Nanobody variants against an IS200/IS605 family transposase

The site on this bacterial IS200/IS605 family transposase posed a problem of mixed chemistry. Its strands presented aliphatic and aromatic side chains alongside histidines, while the neighbouring loops carried arginines and small polar residues. Covering nonpolar surface is generally favorable, but burying polar groups costs them their water, so a binder had to balance the two. All structures and binding verdicts below were predictions from a modelled interface, and none was measured.

Target sequence: MEYQRDEHRVHLIVYHLVWTPKRRKAVLTGAIGLDCRALIEAKCTEKGWDVIELAVQPDHIHLFVRVWPNVSAADVVKECKGVTSHDLRVKYPSLRRLPSLWTRSYFAATAGNVSSETVKRYIEAQKGI

Starting nanobody: QVQLVETGGGLVQPGGSLRLSCTASGFTIDDAFMNWVRQAPGKGLEWLSGILVPIPFIYYADSVKGRFTISRDNAKNTLYLQMNSLQPDDTAVYFCAKFDGGVVTDLGSVDGAIWGQGTQVTVSS

Co-folded model of the target and the binder:
Amino acid sequence: MEYQRDEHRVHLIVYHLVWTPKRRKAVLTGAIGLDCRALIEAKCTEKGWDVIELAVQPDHIHLFVRVWPNVSAADVVKECKGVTSHDLRVKYPSLRRLPSLWTRSYFAATAGNVSSETVKRYIEAQKGI
Amino acid sequence: QVQLVETGGGLVQPGGSLRLSCTASGFTIDDAFMNWVRQAPGKGLEWLSGILVPIPFIYYADSVKGRFTISRDNAKNTLYLQMNSLQPDDTAVYFCAKFDGGVVTDLGSVDGAIWGQGTQVTVSS
Repeated sequence: MEYQRDEHRVHLIVYHLVWTPKRRKAVLTGAIGLDCRALIEAKCTEKGWDVIELAVQPDHIHLFVRVWPNVSAADVVKECKGVTSHDLRVKYPSLRRLPSLWTRSYFAATAGNVSSETVKRYIEAQKGI
Repeated sequence: QVQLVETGGGLVQPGGSLRLSCTASGFTIDDAFMNWVRQAPGKGLEWLSGILVPIPFIYYADSVKGRFTISRDNAKNTLYLQMNSLQPDDTAVYFCAKFDGGVVTDLGSVDGAIWGQGTQVTVSS
């Protein structure tokens, strides 16, 4: 995704987002994990958000997404949590025993308006997660 | 009532170490996004480190990575910041904070923040 009106000088925002399932660390395994990934990717495509990297681990989501400057980290997290919590709990009875799929909190950081190369270096510097 | 209380600040020589503590009441830190932030004299707030629970994902600002270590003791409901290799530009008031979310590199965007009162760290010969 690029800011179409000023492609020579487009500075999109990259968010590094992390959030976790409530109570049960390793619920995003097997089919649940695959469906979770697909739901997040589909939501980002629907919203016009460019997924740079998405890792669905058994116990957390790690998302790097490139968005227009008017999209907040809260917007992205809200949409991704919403669709996954709803659709996964409809499909997988084991997830309905949780009061909600996700914790309320999330981590977010921005690399600002930087080139793809600089974003990759920033992402590598954060791998100590 | 929700409260955060920082302790452990003081005067230390360059190259020295300090351990800060932050005791929470009114909520459990094993269910919260806990952070350390500092404010140097005449400067704005700088996010340093955070720990996202219930699975402890730990993040550091580049300025402190490798020198500072965040940790917690859930039984004591206490967050810690071990600070090593301190330099004069680490002189600041250090705050413990609970965030619900938001961009840590833009503390104005942080949602639901609850702050402690801060503890002074001074690094001077």

Residues were numbered sequentially along each chain, without an antibody numbering scheme. In the starting model, binder F33 in CDR1, W47 in the framework and Y59 in CDR2 gathered around target F107. Binder L52, P54, I55 and F57, also in CDR2, covered target V18, T20, D59 and H60, while CDR3 ran along the target from R104 to T110. Each design was made from the current lead, initially the starting nanobody, and compared with it. All changes were in the binder.

Design 1. L52V in CDR2 left computed binding about the same. Leucine had rested against target V18, whereas the shorter valine met target F107. Elsewhere, binder I55 lost its contact with target D59, and binder R72 came near the like charge of target R24. The position appeared to tolerate either aliphatic side chain, perhaps because one nonpolar contact replaced another. The change was not carried forward.

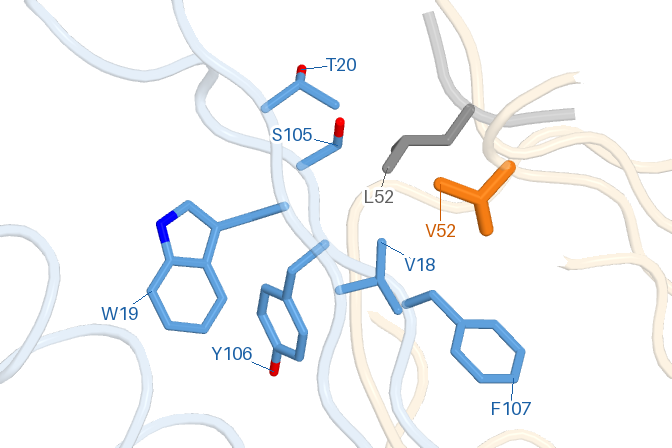
L52V, with the old side chain in gray, the new one in orange, and target residues including V18, Y106 and F107 in blue. The close-ups each come from a single predicted structure, whose polar contacts are dashed; the text follows the consensus of the predictions, so the two can differ.

Design 2. With G102I in CDR3, the nanobody was less likely to bind, by the model. Glycine had made a hydrogen bond through its backbone to target Y106. The variant could not be placed reliably on the target, so its contacts were unknown. Glycine fits tight spaces and adopts backbone angles that a branched residue resists, and either property might have mattered. G102 was retained.

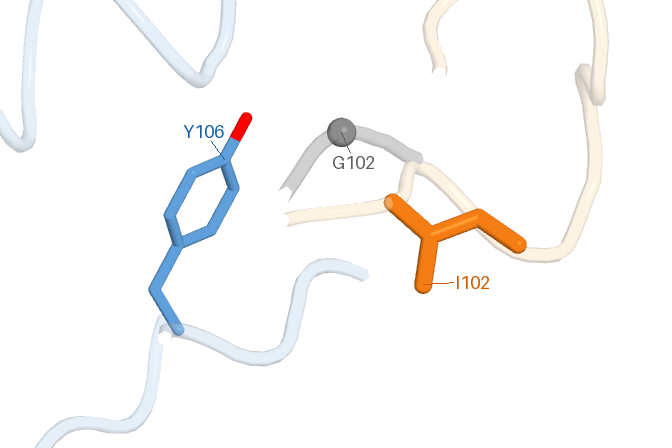
G102I, shown with target Y106.

Design 3. G102Y, at the same position, ranked lower than the current lead. Again no trustworthy pose emerged, leaving the fate of the backbone hydrogen bond to target Y106 unknown. A tyrosine could in principle stack against that target ring, but nothing supported this here. Together with the isoleucine result, this suggested that there was little room for bulk, aliphatic or aromatic, and the glycine stayed.

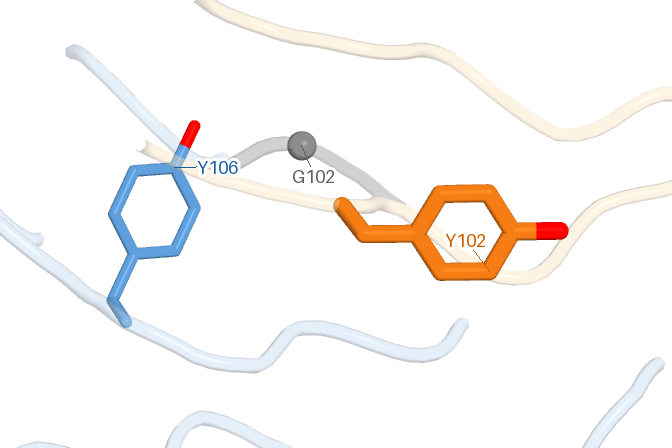
G102Y, with target Y106 drawn alongside.

Design 4. P54Q in CDR2 increased predicted affinity. Proline had simply lain against target T20. Glutamine formed hydrogen bonds to target T20 and the backbone of target P21, and also leaned on target R24. Its flexible side chain ends in an amide that can both donate and accept hydrogen bonds, which probably suited this polar loop better than the proline ring did. This design became the current lead.

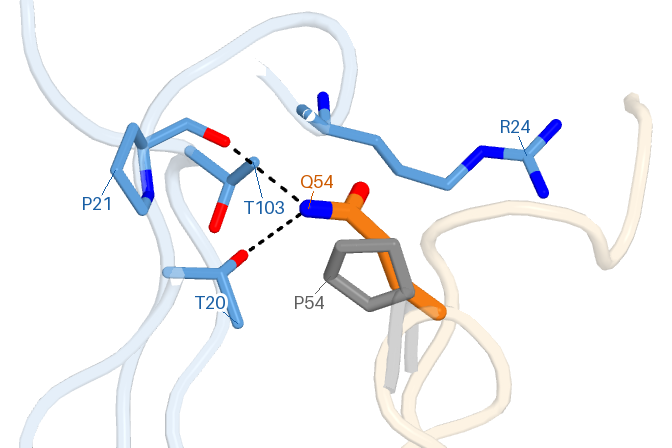
P54Q near target T20, P21, R24 and T103, with the old binder laid onto the new pose.

Design 5. Computed binding went down with Q54L. Leucine kept the contact with target R24 but gave up the hydrogen bonds to target T20 and P21. A new contact between binder F57 and target Q126 evidently did not compensate. Since leucine and glutamine are of broadly similar size, loss of the amide was the likeliest cause in this background. The current lead kept Q54.

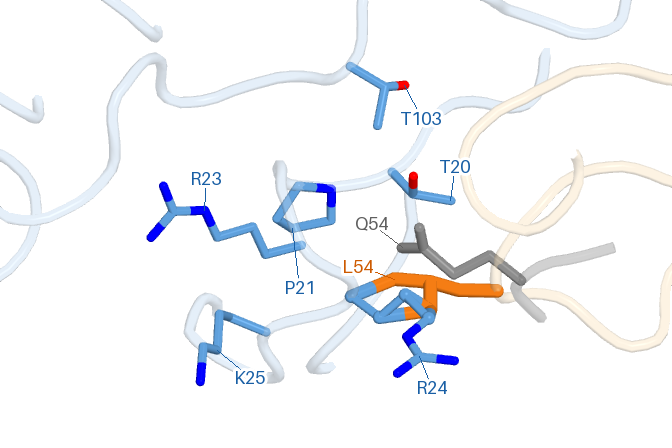
Q54L, shown with target residues including T20, P21, R23 and R24.

Design 6. The modelled interface deteriorated with T105I in CDR3. Threonine had only grazed target T110, and isoleucine found no lasting partner, although binder L52 picked up a contact with target S105. So small a difference in contacts explained little. One possibility was that replacing a hydroxyl with more hydrocarbon left nonpolar surface unburied at the edge of the site. The change was dropped.

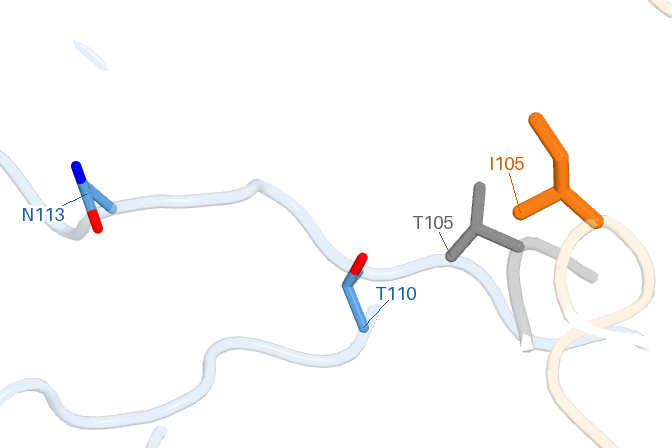
T105I, with target T110 and N113.

Design 7. D100Y in CDR3 ranked about level with the current lead. Aspartate had formed a salt bridge with target R104. Tyrosine lost that charge pairing, yet still lay against the arginine and preserved the hydrogen bond between its own backbone and that of target Y106. The salt bridge therefore seemed replaceable, perhaps because an aromatic ring can also interact well with arginine, or because the backbone bond mattered more. D100 remained in place.

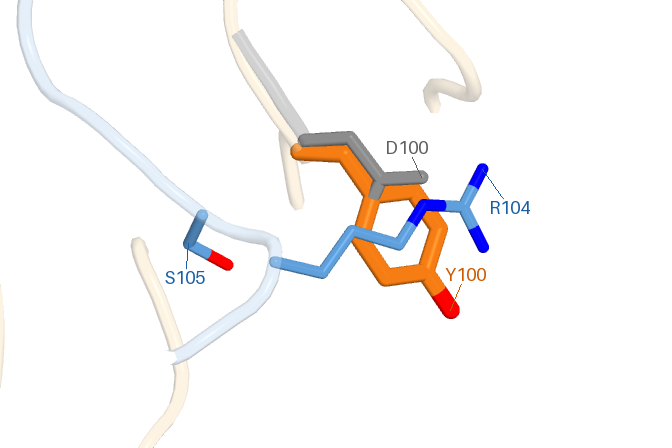
D100Y, shown with target R104 and S105.

Design 8. D30Q, Q54Y, F57D and G102V, made together across the three CDRs, decreased predicted affinity. Position 30 lost its faint contact with target R24. Binder Y54 lay against target R23 and R24 without the hydrogen bonds of glutamine. Binder F57 had nestled among target V18, H62 and F107, whereas aspartate merely brushed H62. Binder V102 paired its backbone with that of target A108, replacing the glycine's bond to target Y106. Elsewhere, binder I55 reached target R24, binder V104 reached target A109, and binder D111 hydrogen-bonded to target Y106. Exchanging a well-seated ring for a charge was a plausible cost, but the separate effects could not be resolved. The whole set was discarded.

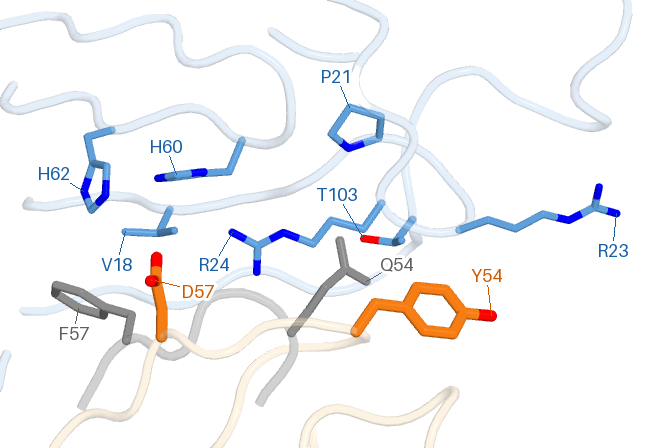
Q54Y and F57D, with target residues including V18, R23, R24 and H62.

Design 9. Y59L in CDR2 made binding less likely, by the model. Both side chains touched target F107. The variant also gained a hydrogen bond from the backbone of binder Q54 to target R24, and a contact between binder F57 and target Q126, so the contacts alone did not account for the decline. A broad, flat tyrosine may have matched the target phenylalanine better than a branched leucine did. Y59 was kept.

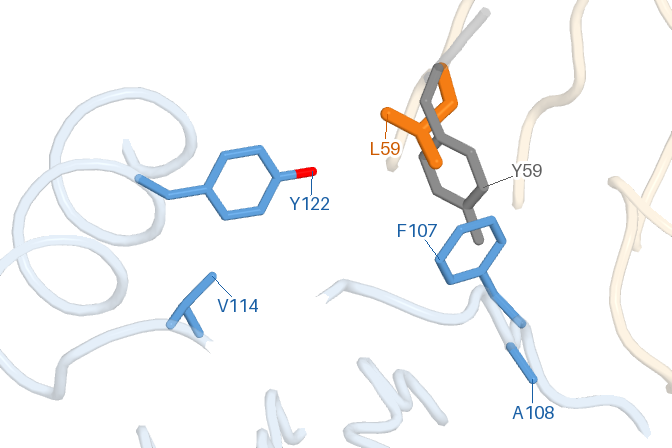
Y59L, shown with target F107, A108, V114 and Y122.

Design 10. Q54Y, this time alone, ranked lower than the current lead. Tyrosine rested on target R24, but the hydrogen bonds to target T20 and the backbone of P21 disappeared. This echoed design 5 and suggested that, in this background, contact with the arginine did not by itself replace what the amide supplied. Tyrosine does carry a hydroxyl, but holds it at the far end of a rigid ring. The change was not adopted.

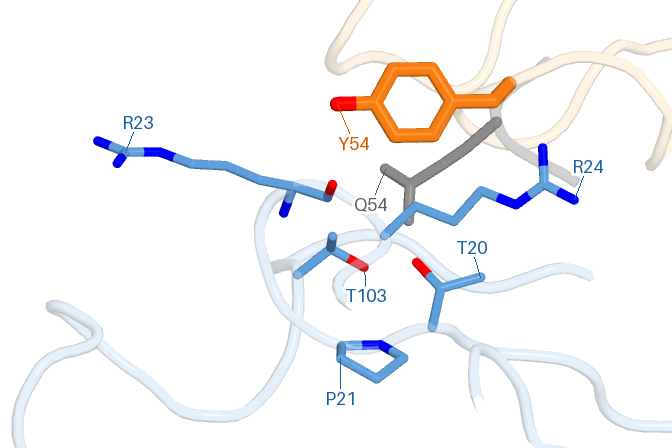
Q54Y, with target T20, P21, R23, R24 and T103.

Design 11. With D30E in CDR1, computed binding went down. Aspartate had been in marginal contact with target R24, and glutamate made no persistent contact with the target. The negative charge was conserved, and the extra methylene brought no salt bridge to the arginine. Losing such a faint contact did not clearly explain the result. D30 stayed.

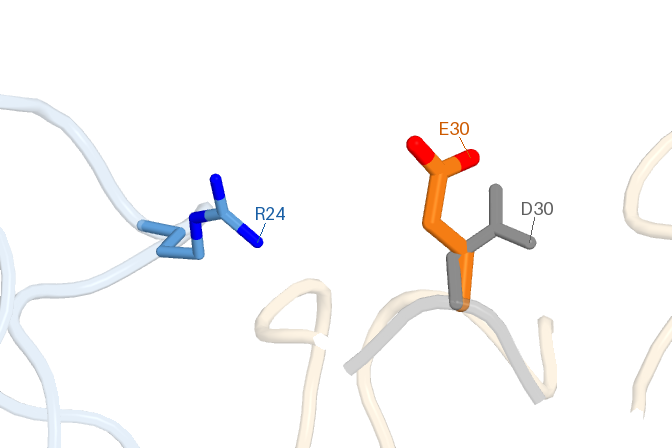
D30E, shown with target R24.

Design 12. The modelled interface improved with T105E in CDR3. Where threonine had only skimmed target T110, glutamate lay against target A109 and hydrogen-bonded to the backbone of T110. Binder V104 also gained contact with target A109, and the backbone of binder Q54 bonded to target R24. Glutamate offers methylenes that can cover a small nonpolar residue and a carboxylate that can accept a hydrogen bond from a backbone amide. That combination of reach and polarity, which isoleucine lacked in design 6, probably suited the end of this target strand. The design, carrying P54Q and T105E, became the current lead.

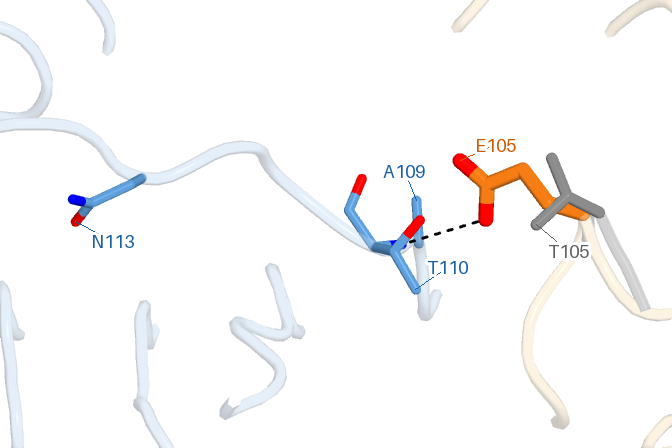
T105E, with target A109, T110 and N113.

Design 13. F33L, Q54L, P56G and G108S, made together across the three CDRs, increased predicted affinity. Binder L33 kept the contact with target F107 but lost that with Y106. Binder L54 gave up the hydrogen bonds to target T20 and P21, retained its backbone bond to target R24, and lay along both R23 and R24. Binder G56 lightly touched target I129, where proline had made no stable contact, and neighbouring binder I55 gained contact with target R24. Binder position 108 had no steady partner before or after. Because Q54L alone had ranked lower in design 5, either its effect depended on its surroundings or the other changes outweighed it. Replacing proline with glycine might have let CDR2 settle against the hydrocarbon stems of the arginines, but no single change could be credited. All four passed into the current lead.

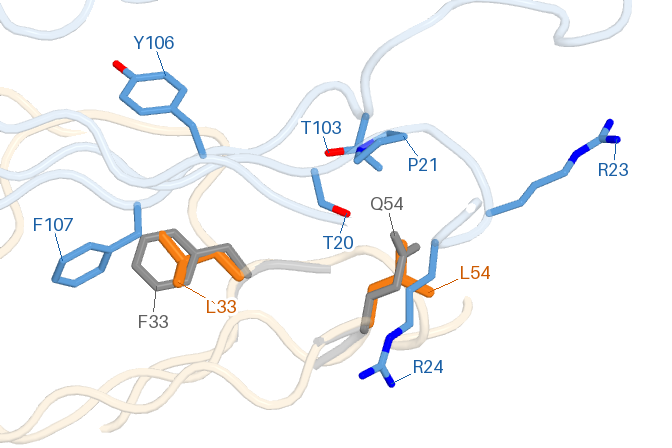
Q54L and F33L, with target residues including R23, R24, Y106 and F107.

Design 14. F57L in CDR2 sent computed binding down. In the current lead, phenylalanine sat among target H16, V18, H62, F107 and I129. Leucine held on to target V18 and met target Y122, but lost the rest, and a new hydrogen bond from binder E105 to target T110 did not offset this. Hydrophobic character alone seemed insufficient where a larger, flat ring could span both histidines and the target phenylalanine. F57 was retained.

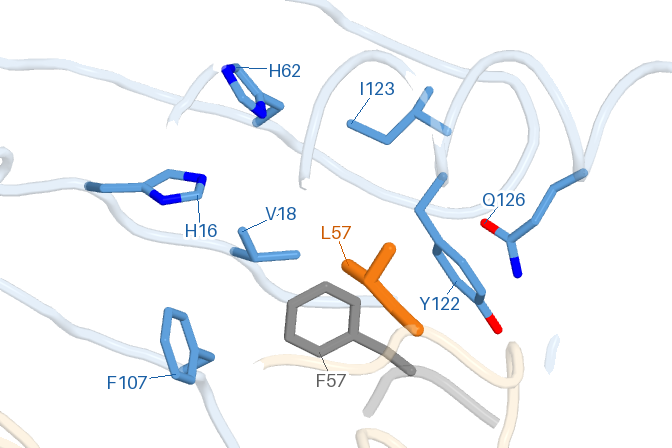
F57L, shown with target residues including H16, V18, H62, F107 and Y122.

Design 15. F57T ranked lower than the current lead. Threonine made only glancing contact with target Q126 and left the phenylalanine's partners, including target V18, H62 and F107. The hydrogen bond from the backbone of binder D31 to target S105 was also lost. A small polar side chain presumably could not fill this space, in keeping with the reduced contacts of leucine and aspartate at the same position. The change was set aside.

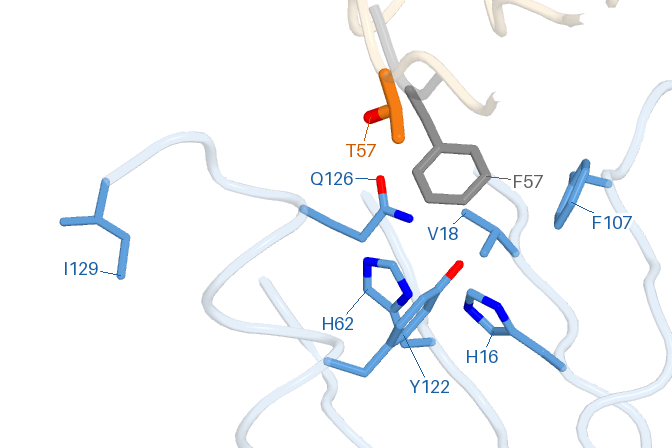
F57T, with target residues including H16, V18, H62, F107 and Q126.

Design 13 was the best overall. It ranked far higher than the starting nanobody, and its interface was predicted with confidence. It differed from the start by F33L, P54L, P56G, T105E and G108S.

Final nanobody: QVQLVETGGGLVQPGGSLRLSCTASGFTIDDALMNWVRQAPGKGLEWLSGILVLIGFIYYADSVKGRFTISRDNAKNTLYLQMNSLQPDDTAVYFCAKFDGGVVEDLSSVDGAIWGQGTQVTVSS

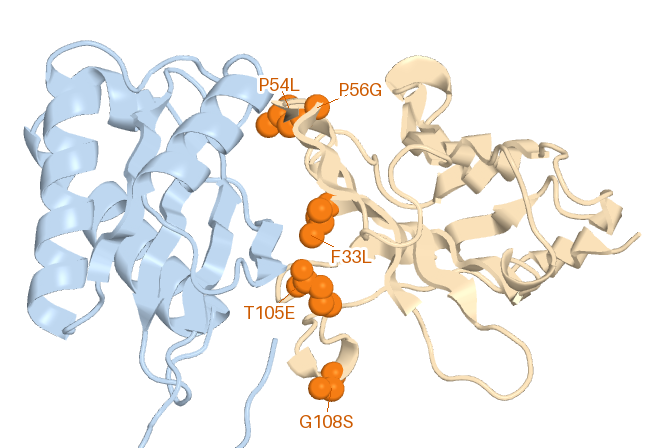
The whole final complex, with the target in pale blue, the binder in pale orange, and side chains that differ from the start as orange spheres.

The predictions favored a binder that covered target V18 and F107 with nonpolar side chains, supplied by L33, L52, F57 and Y59. Aromatic rings were preferred at binder positions 57 and 59, while position 52 tolerated valine. Along the target stretch from Y106 to T110, the favored CDR3 made hydrogen bonds through its backbone at positions 100, 102 and 104, and placed V103 and V104 against the target's side chains. It did best with glycine at 102 and glutamate at 105, whereas the charge at 100 could be traded for a tyrosine ring.

Beside the target loop from T20 to R24, glutamine was the best residue at binder position 54 in single changes, and leucine was favored only in a combination that included glycine at 56. The predictions argued against bulk at binder position 102, smaller nonaromatic residues at 57 or 59, tyrosine at 54, isoleucine at 105, and lengthening the aspartate at 30.